# A nanobody against an ArnR1-like winged helix-turn-helix protein

The starting design was a 118-residue nanobody lying across the helices of an ArnR1-like winged helix-turn-helix domain-containing protein from unclassified Nitrososphaerota. All structures and outcomes here come from computer prediction, and none was measured in an assay.

Target: MLNNRRGKLEIFFDILNAISHESLENGVARPTRVHNRSKLSYDKMQSNLNELEKLHMISKSSLSITKKGRGFLADYNKIKDLQAKIERVYFSR

Starting nanobody: QVQLQESGGGLVQAGGSLRLSCAASGTILRDSLSGWYRQAPGKEREFVATILNADSISYADSVKGRFTISRDNAKNTVYLQMNSLKPEDTAVYYCAVQPLLSDPGNYWGQGTQVTVSS

Computed backbone of the complex, before any changes:
């Protein structure tokens, strides 16, 4: 069985990032807007929301990110910034 | 305590450019979702751009291709480069920050006026 194009870490990041963006823009994250931003099918979205809740990274009822979920976002950001630095510094000719 | 100070607004002719800055204290922008919002007289505040990291940048459709958000982590400052300005871009521009690690919540600057004359 092949995975989709994104690994689990990236999918979790995309969902948490979508919640964060929607809550900043509108004060509250709305499920339809989060779903659209995540670019997942409905079934995959629901499955991943359930996993995130089991991991204590979100509250599914309010569609909000917990302290643990925000920690994940912050750590993932450090990874992405390092990836960008690698491309800028080491891939330039 | 999170404090945000916008600067760089002013009066500019249509087709011109401006660069807005938002310097933050009391939080680290590298560990935050940051963005720009704007409000024209008599209108609701609207989204302009957000940055979480190098791969997670979003723009409103009305500004795509004209505006660029960026962040300088060493200066703890987020920028909005606004090119090809139009009179419809006239608004008060607000910096907004959502810290991820400390003092969670949404924080807003006082705003900076951008006026684009035709």
């Amino acid at each position: 069985m092949l995975n989709n194009r994104r690994g689990k870490l990236e999918i979790f990041f995309d969902i948490l990032n979508a919640i964060s963006h929607e809550s900043l823009e509108n004060g509250v994250a709305r499920p339809t807007r989060v779903h659209n931003r995540s670019k997942l099918s409905y079934d995959k979205m629901q499955s991943n929301l359930n996993e995130l809740e089991k991991l204590h990274m979100i509250s599914k009822s309010s569609l909000s990110i917990t302290k643990k979920g925000r920690g994940f976002l912050a750590d993932y950001n450090k990874i992405k910034d390092l990836q960008a630095k690698i491309e800028r510094v080491y891939f330039s000719r | 305590q999170v404090q945000l100070q916008e600067s760089g607004g002013g009066l500019v002719q249509a087709g011109g450019s401006l660069r807005l800055s938002c310097a933050a204290s009391g939080t680290i922008l590298r560990d935050s979702l940051s963005g720009w919002y704007r409000q024209a007289p008599g209108k609701e505040r609207e989204f302009v751009a957000t940055i979480l990291n190098a791969d997670s940048i979003s723009y409103a459709d009305s500004v795509k291709g004209r505006f660029t958000i960026s962040r300088d982590n060493a200066k703890n400052t987020v920028y909005l480069q606004m090119n090809s300005l139009k009179p419809e871009d006239t608004a008060v521009y607000y910096c907004a920050v959502q810290p991820l690690l400390s003092d969670p919540g949404n924080y807003w600057g006082q705003g900076t006026q951008v006026t684009v004359s035709s």

Numbering is sequential along each chain, rather than by an antibody scheme. CDR2 sat against target F13, N17, H21, N77 and K80, while CDR3 reached target S20, S23, R70, L73 and A74. Target L24 lay among side chains from CDR1, CDR3 and the framework. Mutations always refer to the binder, and each candidate was compared with the best design so far, called the parent sequence.

## The CDR2 and CDR3 loops

The first candidate combined T50W and N53Y in CDR2 with L100S and P104Q in CDR3. Binder T50 and N53 had hydrogen-bonded to target H21 and N77, respectively, while L100 rested on target L73 and A74, and P104 on target R70. The result was a large predicted loss. No reliable binding pose emerged, so no single mutation could be blamed.

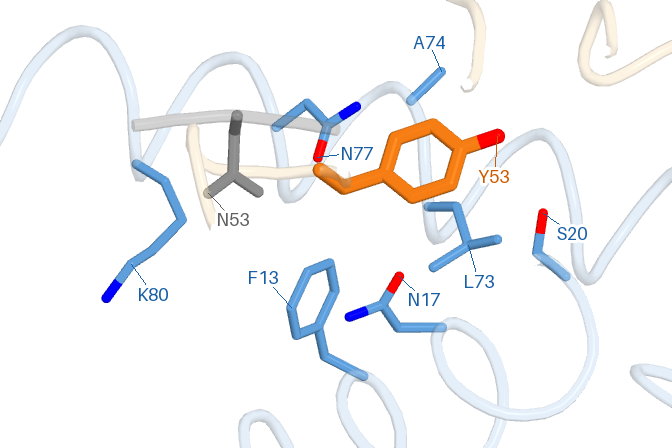
N53Y laid onto the parent's pose near target F13, N77 and K80, with the old side chain gray, the new one orange and target residues blue. Dashes in these pictures mark polar contacts in a single prediction; only those that persist from model to model count as bonds in the text.

D103E lengthened an acidic CDR3 side chain that had no lasting contact with the target. It was predicted to be harmless, with no gain either. Glutamate also stayed clear of the target, so the parent sequence was retained.

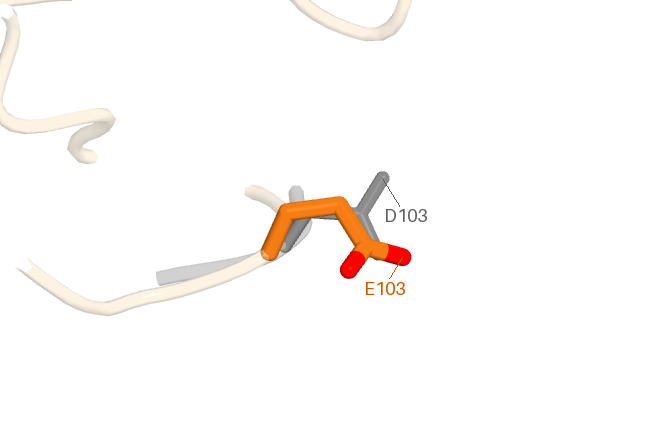
D103E, with no target residue close enough to draw.

V97L enlarged a CDR3 residue that only grazed target L24. The prediction was essentially unchanged, and the mutation was not kept. Leucine made the same marginal contact, suggesting that its extra carbon added no useful packing.

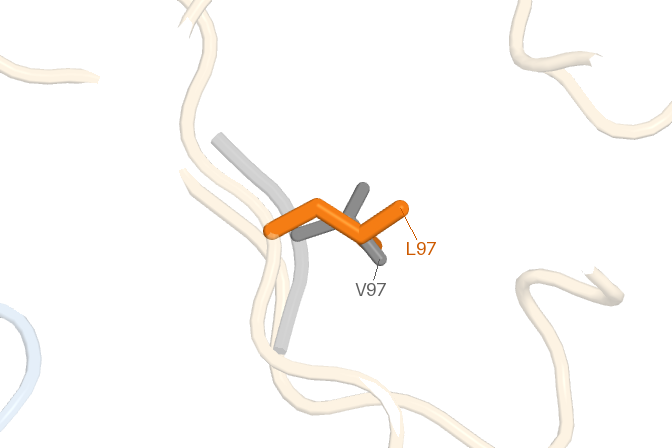
V97L, with no target residue near enough to appear.

S58A removed a CDR2 hydroxyl from a residue that brushed target H21 and R37. This too came out neutral and was set aside. Alanine had no persistent contact, so those light touches probably contributed little.

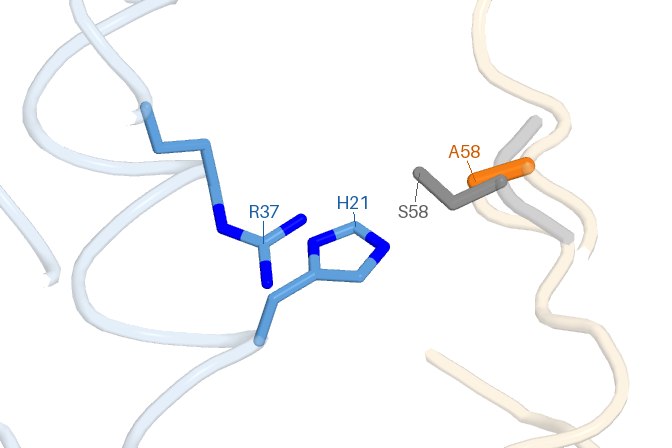
S58A beside target H21 and R37.

S56W replaced a small CDR2 residue lying against target F13 with a bulky aromatic. It was predicted to be harmful. Tryptophan touched both target F13 and N17, but the salt bridge between binder framework R71 and target D81 disappeared. Accommodating the ring may have shifted the nanobody at a cost greater than the added packing was worth.

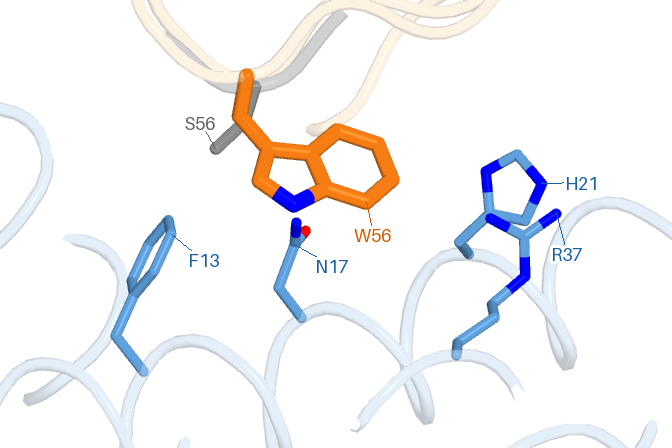
S56W with target F13, N17, H21 and R37.

Another candidate carried L52I, D55G, L100S and P104Y. In CDR2, L52 had nestled against target F13, N17 and N77, and D55 had formed a salt bridge with target K80. In CDR3, L100 and P104 had covered the target patch around R70. Together the mutations produced a large predicted loss, with no trustworthy pose. Disturbing both loops may have removed too much support, but the individual effects could not be separated.

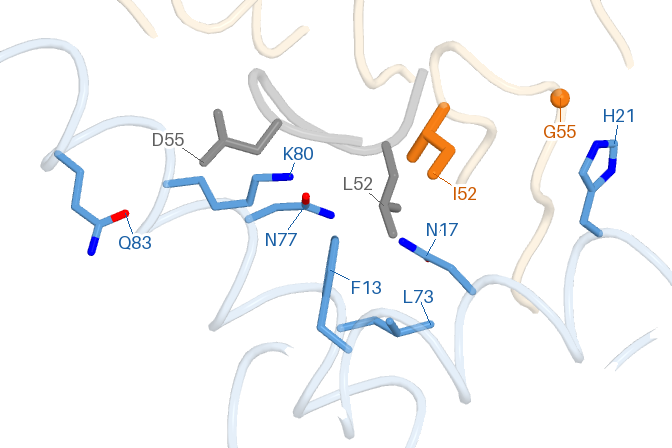
L52I and D55G near target F13, N17, N77 and K80.

A54P changed a CDR2 residue that barely reached target D81 and A84. This gave a predicted gain and became the parent sequence. Proline settled against target A84, and its extra nonpolar surface probably suited that small methyl side chain. The ring may also have steadied the loop.

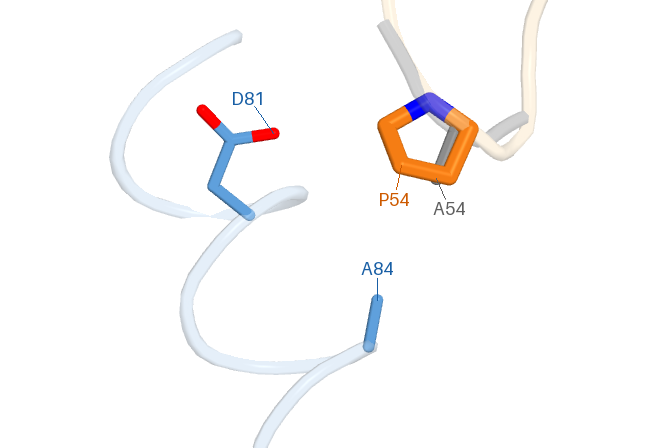
A54P next to target D81 and A84.

Q98Y replaced a CDR3 glutamine that hydrogen-bonded to target S20, including its backbone, and to target S23. A predicted loss followed. Tyrosine lay against target S20, S23 and L24 but made none of those bonds. The serines apparently favored a flexible amide, able to donate and accept hydrogen bonds, over a broad ring.

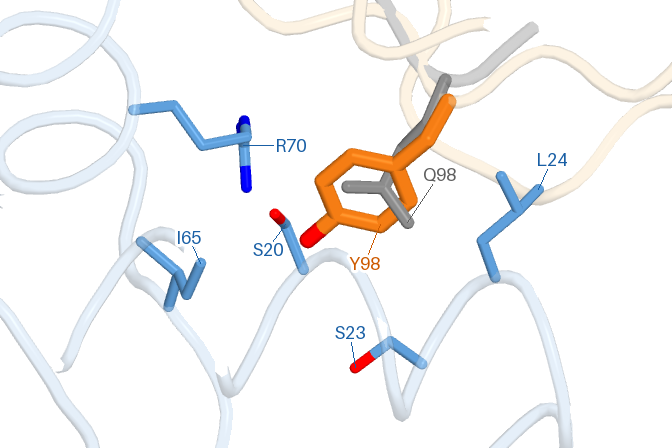
Q98Y beside target S20, S23 and L24.

L52M altered the CDR2 leucine that contacted target F13, N17 and N77 and bonded to the last through its backbone. The predicted gain was large, and methionine joined P54 in the parent sequence. It preserved those interactions and also reached target L73, probably because an unbranched, flexible chain could extend farther into the hydrophobic patch. Nearby, binder P54 gained packing against target K80 and D81, and binder S56 formed a hydrogen bond to target N17.

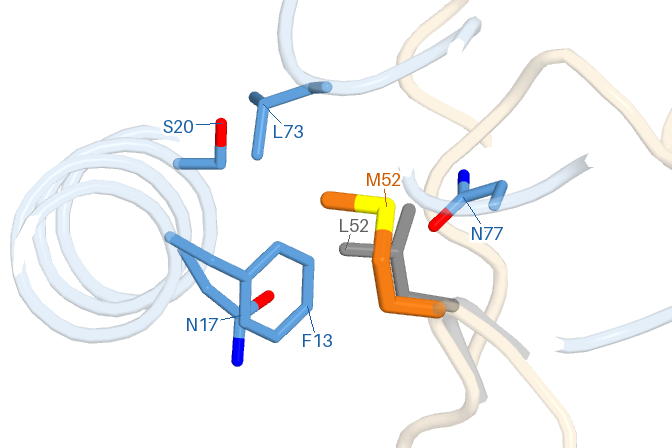
L52M among target F13, N17, L73 and N77.

N53Y, P54L, S56D and P99A were then tried together. Binder N53 had hydrogen-bonded to target N77, P54 had rested on target K80, D81 and A84, and S56 had engaged target F13 and N17. Binder P99 had only skimmed target R70. The combination was predicted to be very harmful. Y53 reached target F13 but lost the bond to target N77, L54 and D56 made only faint contact, and A99 made none that lasted. Bonds from binder T50 to target H21 and from the M52 backbone to target N77 also vanished, suggesting that CDR2 as a whole had been unseated.

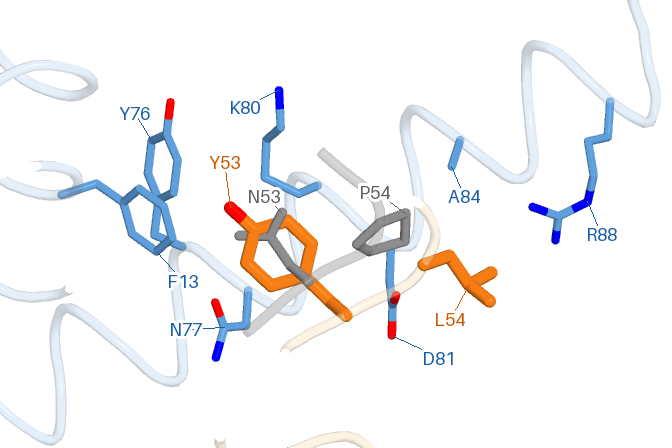
N53Y and P54L near target F13, N77, K80, D81 and A84.

D103E was retried in the updated parent sequence, where the aspartate still had no stable target contact. Again there was no appreciable predicted change, and it was not adopted. Glutamate found no partner, and binder Q98 lost its hydrogen bond to target S23, hinting that this particular bond was dispensable.

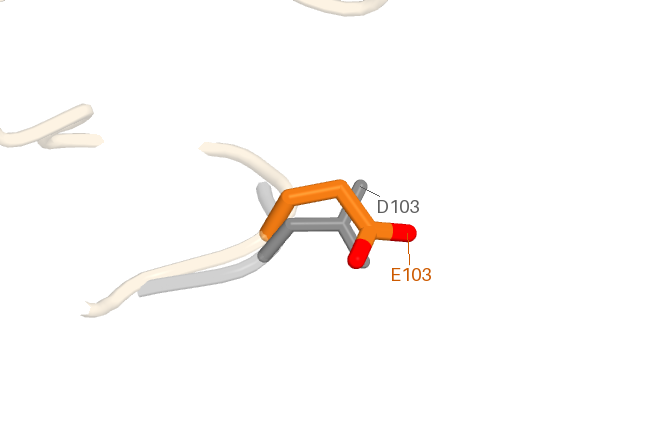
D103E in the updated parent, with no target residue within drawing range.

## The target L24 patch and the K80 to A84 stretch

L33Y, D55V, L100S and N106L spanned all three CDRs. Binder L33 had sat against target S20, H21 and L24, D55 had paired with target K80, and L100 had covered target R70, L73 and A74. Binder N106 had touched target L24 and hydrogen-bonded to the backbone of target S23. The candidate showed a large predicted loss and could not be placed with confidence. Every candidate containing L100S fared this way, which made it a suspect, although it was never tested alone.

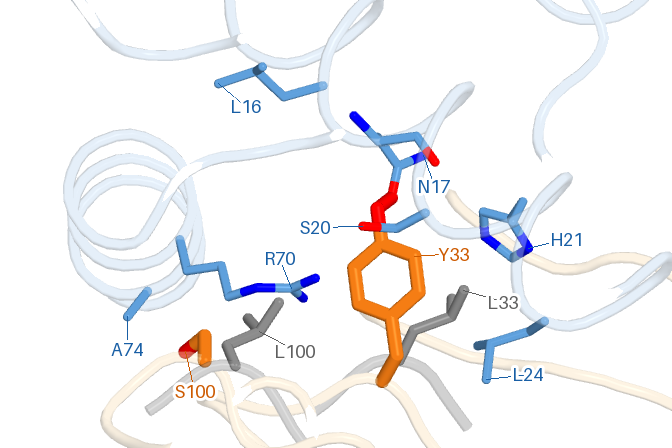
L33Y and L100S with target S20, H21, L24, R70 and A74.

P54V replaced the proline resting on target K80, D81 and A84. It was predicted to be harmless but no better, so proline stayed. Valine touched the same residues more lightly, and binder S56 lost its bond to target N17. A compact nonpolar side chain somewhat larger than alanine may therefore have been enough, without proline's ring.

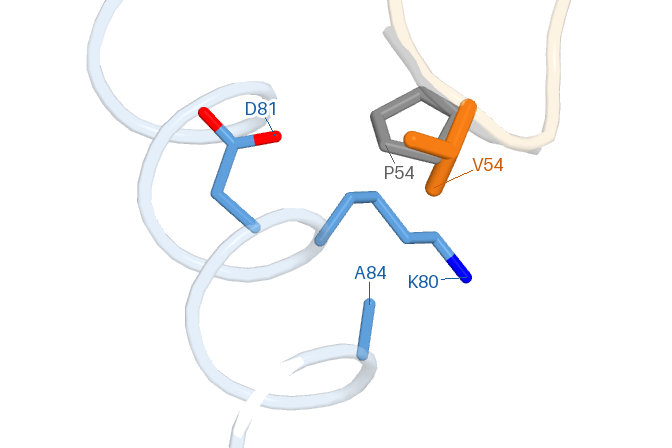
P54V against target K80, D81 and A84.

The next candidate paired the reversions M52L and P54A with Q98L and N106V. Binder M52 had reached target L73, P54 had contacted the helix around target A84, and Q98 and N106 had supplied hydrogen bonds at target S20 and S23. A large predicted loss resulted. L52 no longer reached target L73, A54 and L98 lost steady contact, and V106 kept only its packing on target L24. New contacts from binder R30, Y37 and F47 did not compensate. Undoing earlier gains probably contributed, so the cost could not be assigned to CDR3 alone.

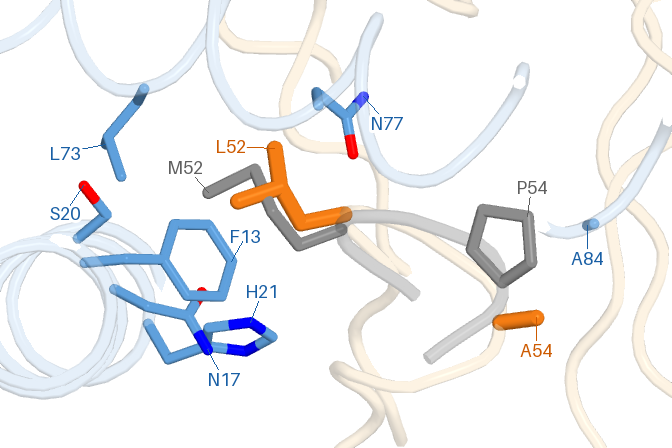
M52L and P54A near target F13, N17, L73, N77 and A84.

N106F by itself replaced the CDR3 asparagine that bonded to the target S23 backbone and leaned on target L24. It was predicted to be strongly harmful. Phenylalanine lay against both residues but could not make the hydrogen bond, and binder Q98 lost its bonds to target S23 and the S20 backbone. The ring probably disrupted a polar network that extra packing could not replace.

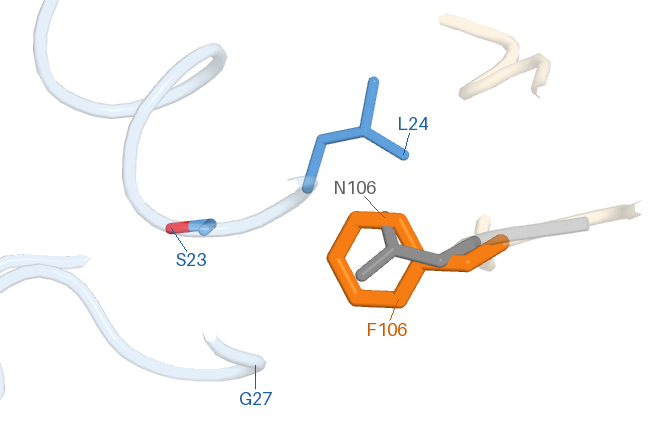
N106F beside target S23, L24 and G27.

L33I moved the branch point of the CDR1 leucine that contacted target S20, H21 and L24. Despite the similar chemistry, this was a predicted loss. Isoleucine kept target S20 and H21 but missed L24. Contacts shifted elsewhere too: binder R71 regained its salt bridge with target D81, while binder Q98 lost its bond to the target S20 backbone. Leucine's branch, farther from the main chain, seemed better placed to reach target L24.

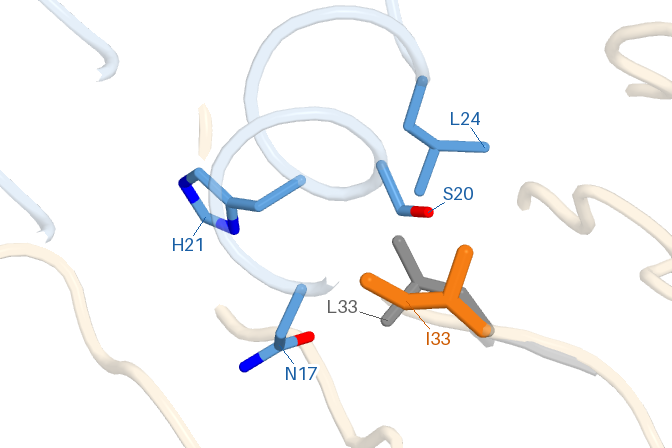
L33I with target N17, S20, H21 and L24.

N106P also replaced the asparagine that engaged the target S23 backbone and L24. The prediction was a loss, though milder than with phenylalanine. Proline kept the contact with target L24 but not the hydrogen bond, and binder Q98 lost a bond to target S20. With both small and large nonpolar replacements faring worse, the amide itself probably mattered.

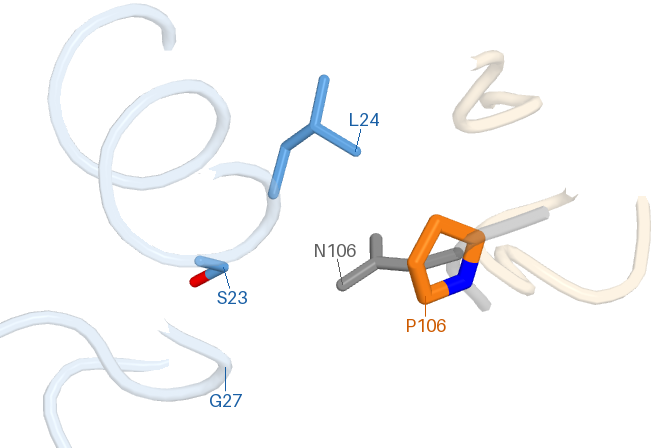
N106P beside target S23, L24 and G27.

I28S, D55M, S58D and L100F came as one candidate. Binder I28 had no regular target contact, D55 had its salt bridge with target K80, and S58 at this stage hydrogen-bonded to target R37. Binder L100 covered target R70, L73 and A74, with a backbone hydrogen bond to R70. The set was predicted to be helpful and became the parent sequence. M55 gave up the salt bridge but stretched along target K80, Q83 and A84. F100 kept the backbone bond and the packing on target R70 and L73, while D58 only brushed target H21 and S28 remained out of contact. Methionine's broader packing was a plausible source of the gain, but no mutation was isolated.

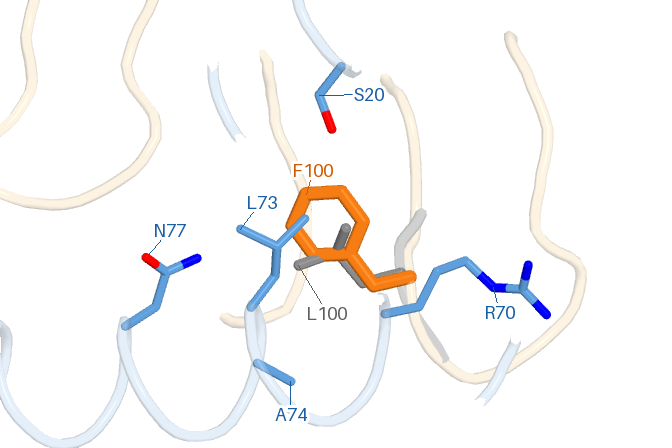
L100F near target R70, L73 and A74.

## The whole interface

That candidate was the best overall, carrying I28S, L52M, A54P, D55M, S58D and L100F. It had a confidently modelled interface and a large predicted gain over the start.

Final nanobody: QVQLQESGGGLVQAGGSLRLSCAASGTSLRDSLSGWYRQAPGKEREFVATIMNPMSIDYADSVKGRFTISRDNAKNTVYLQMNSLKPEDTAVYYCAVQPFLSDPGNYWGQGTQVTVSS

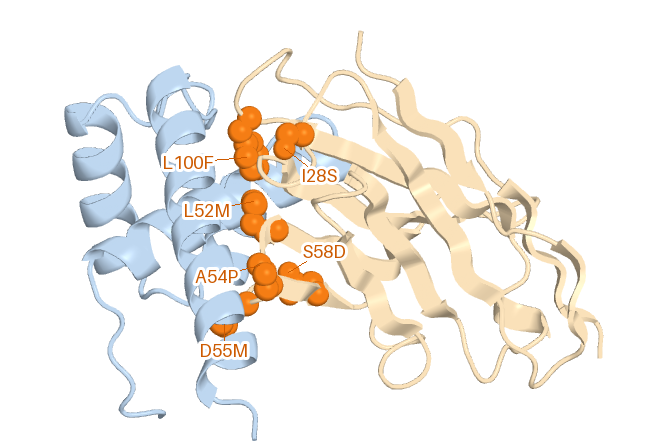
The final complex, with the target pale blue, the binder pale orange and side chains that differ from the start as orange spheres.

The predictions favored nonpolar packing from CDR2, most clearly a flexible methionine at binder position 52 reaching target F13 and L73. Position 54 suited a compact proline or valine near target A84. Methionine at 55 along target K80 to A84 and phenylalanine at 100 against target R70 and L73 were supported only as part of a group. Around target L24, leucine was preferred to isoleucine at binder position 33.

The polar side of the interface favored amides at binder positions 98 and 106, bonding to target S20 and the S23 backbone. Binder T50 and N53 kept their bonds to target H21 and N77 in the best design, though neither was tested alone. Conservative changes at binder positions 97 and 103 offered nothing. The predictions argued against a bulky ring at binder positions 56, 98 or 106, and more tentatively against serine at 100.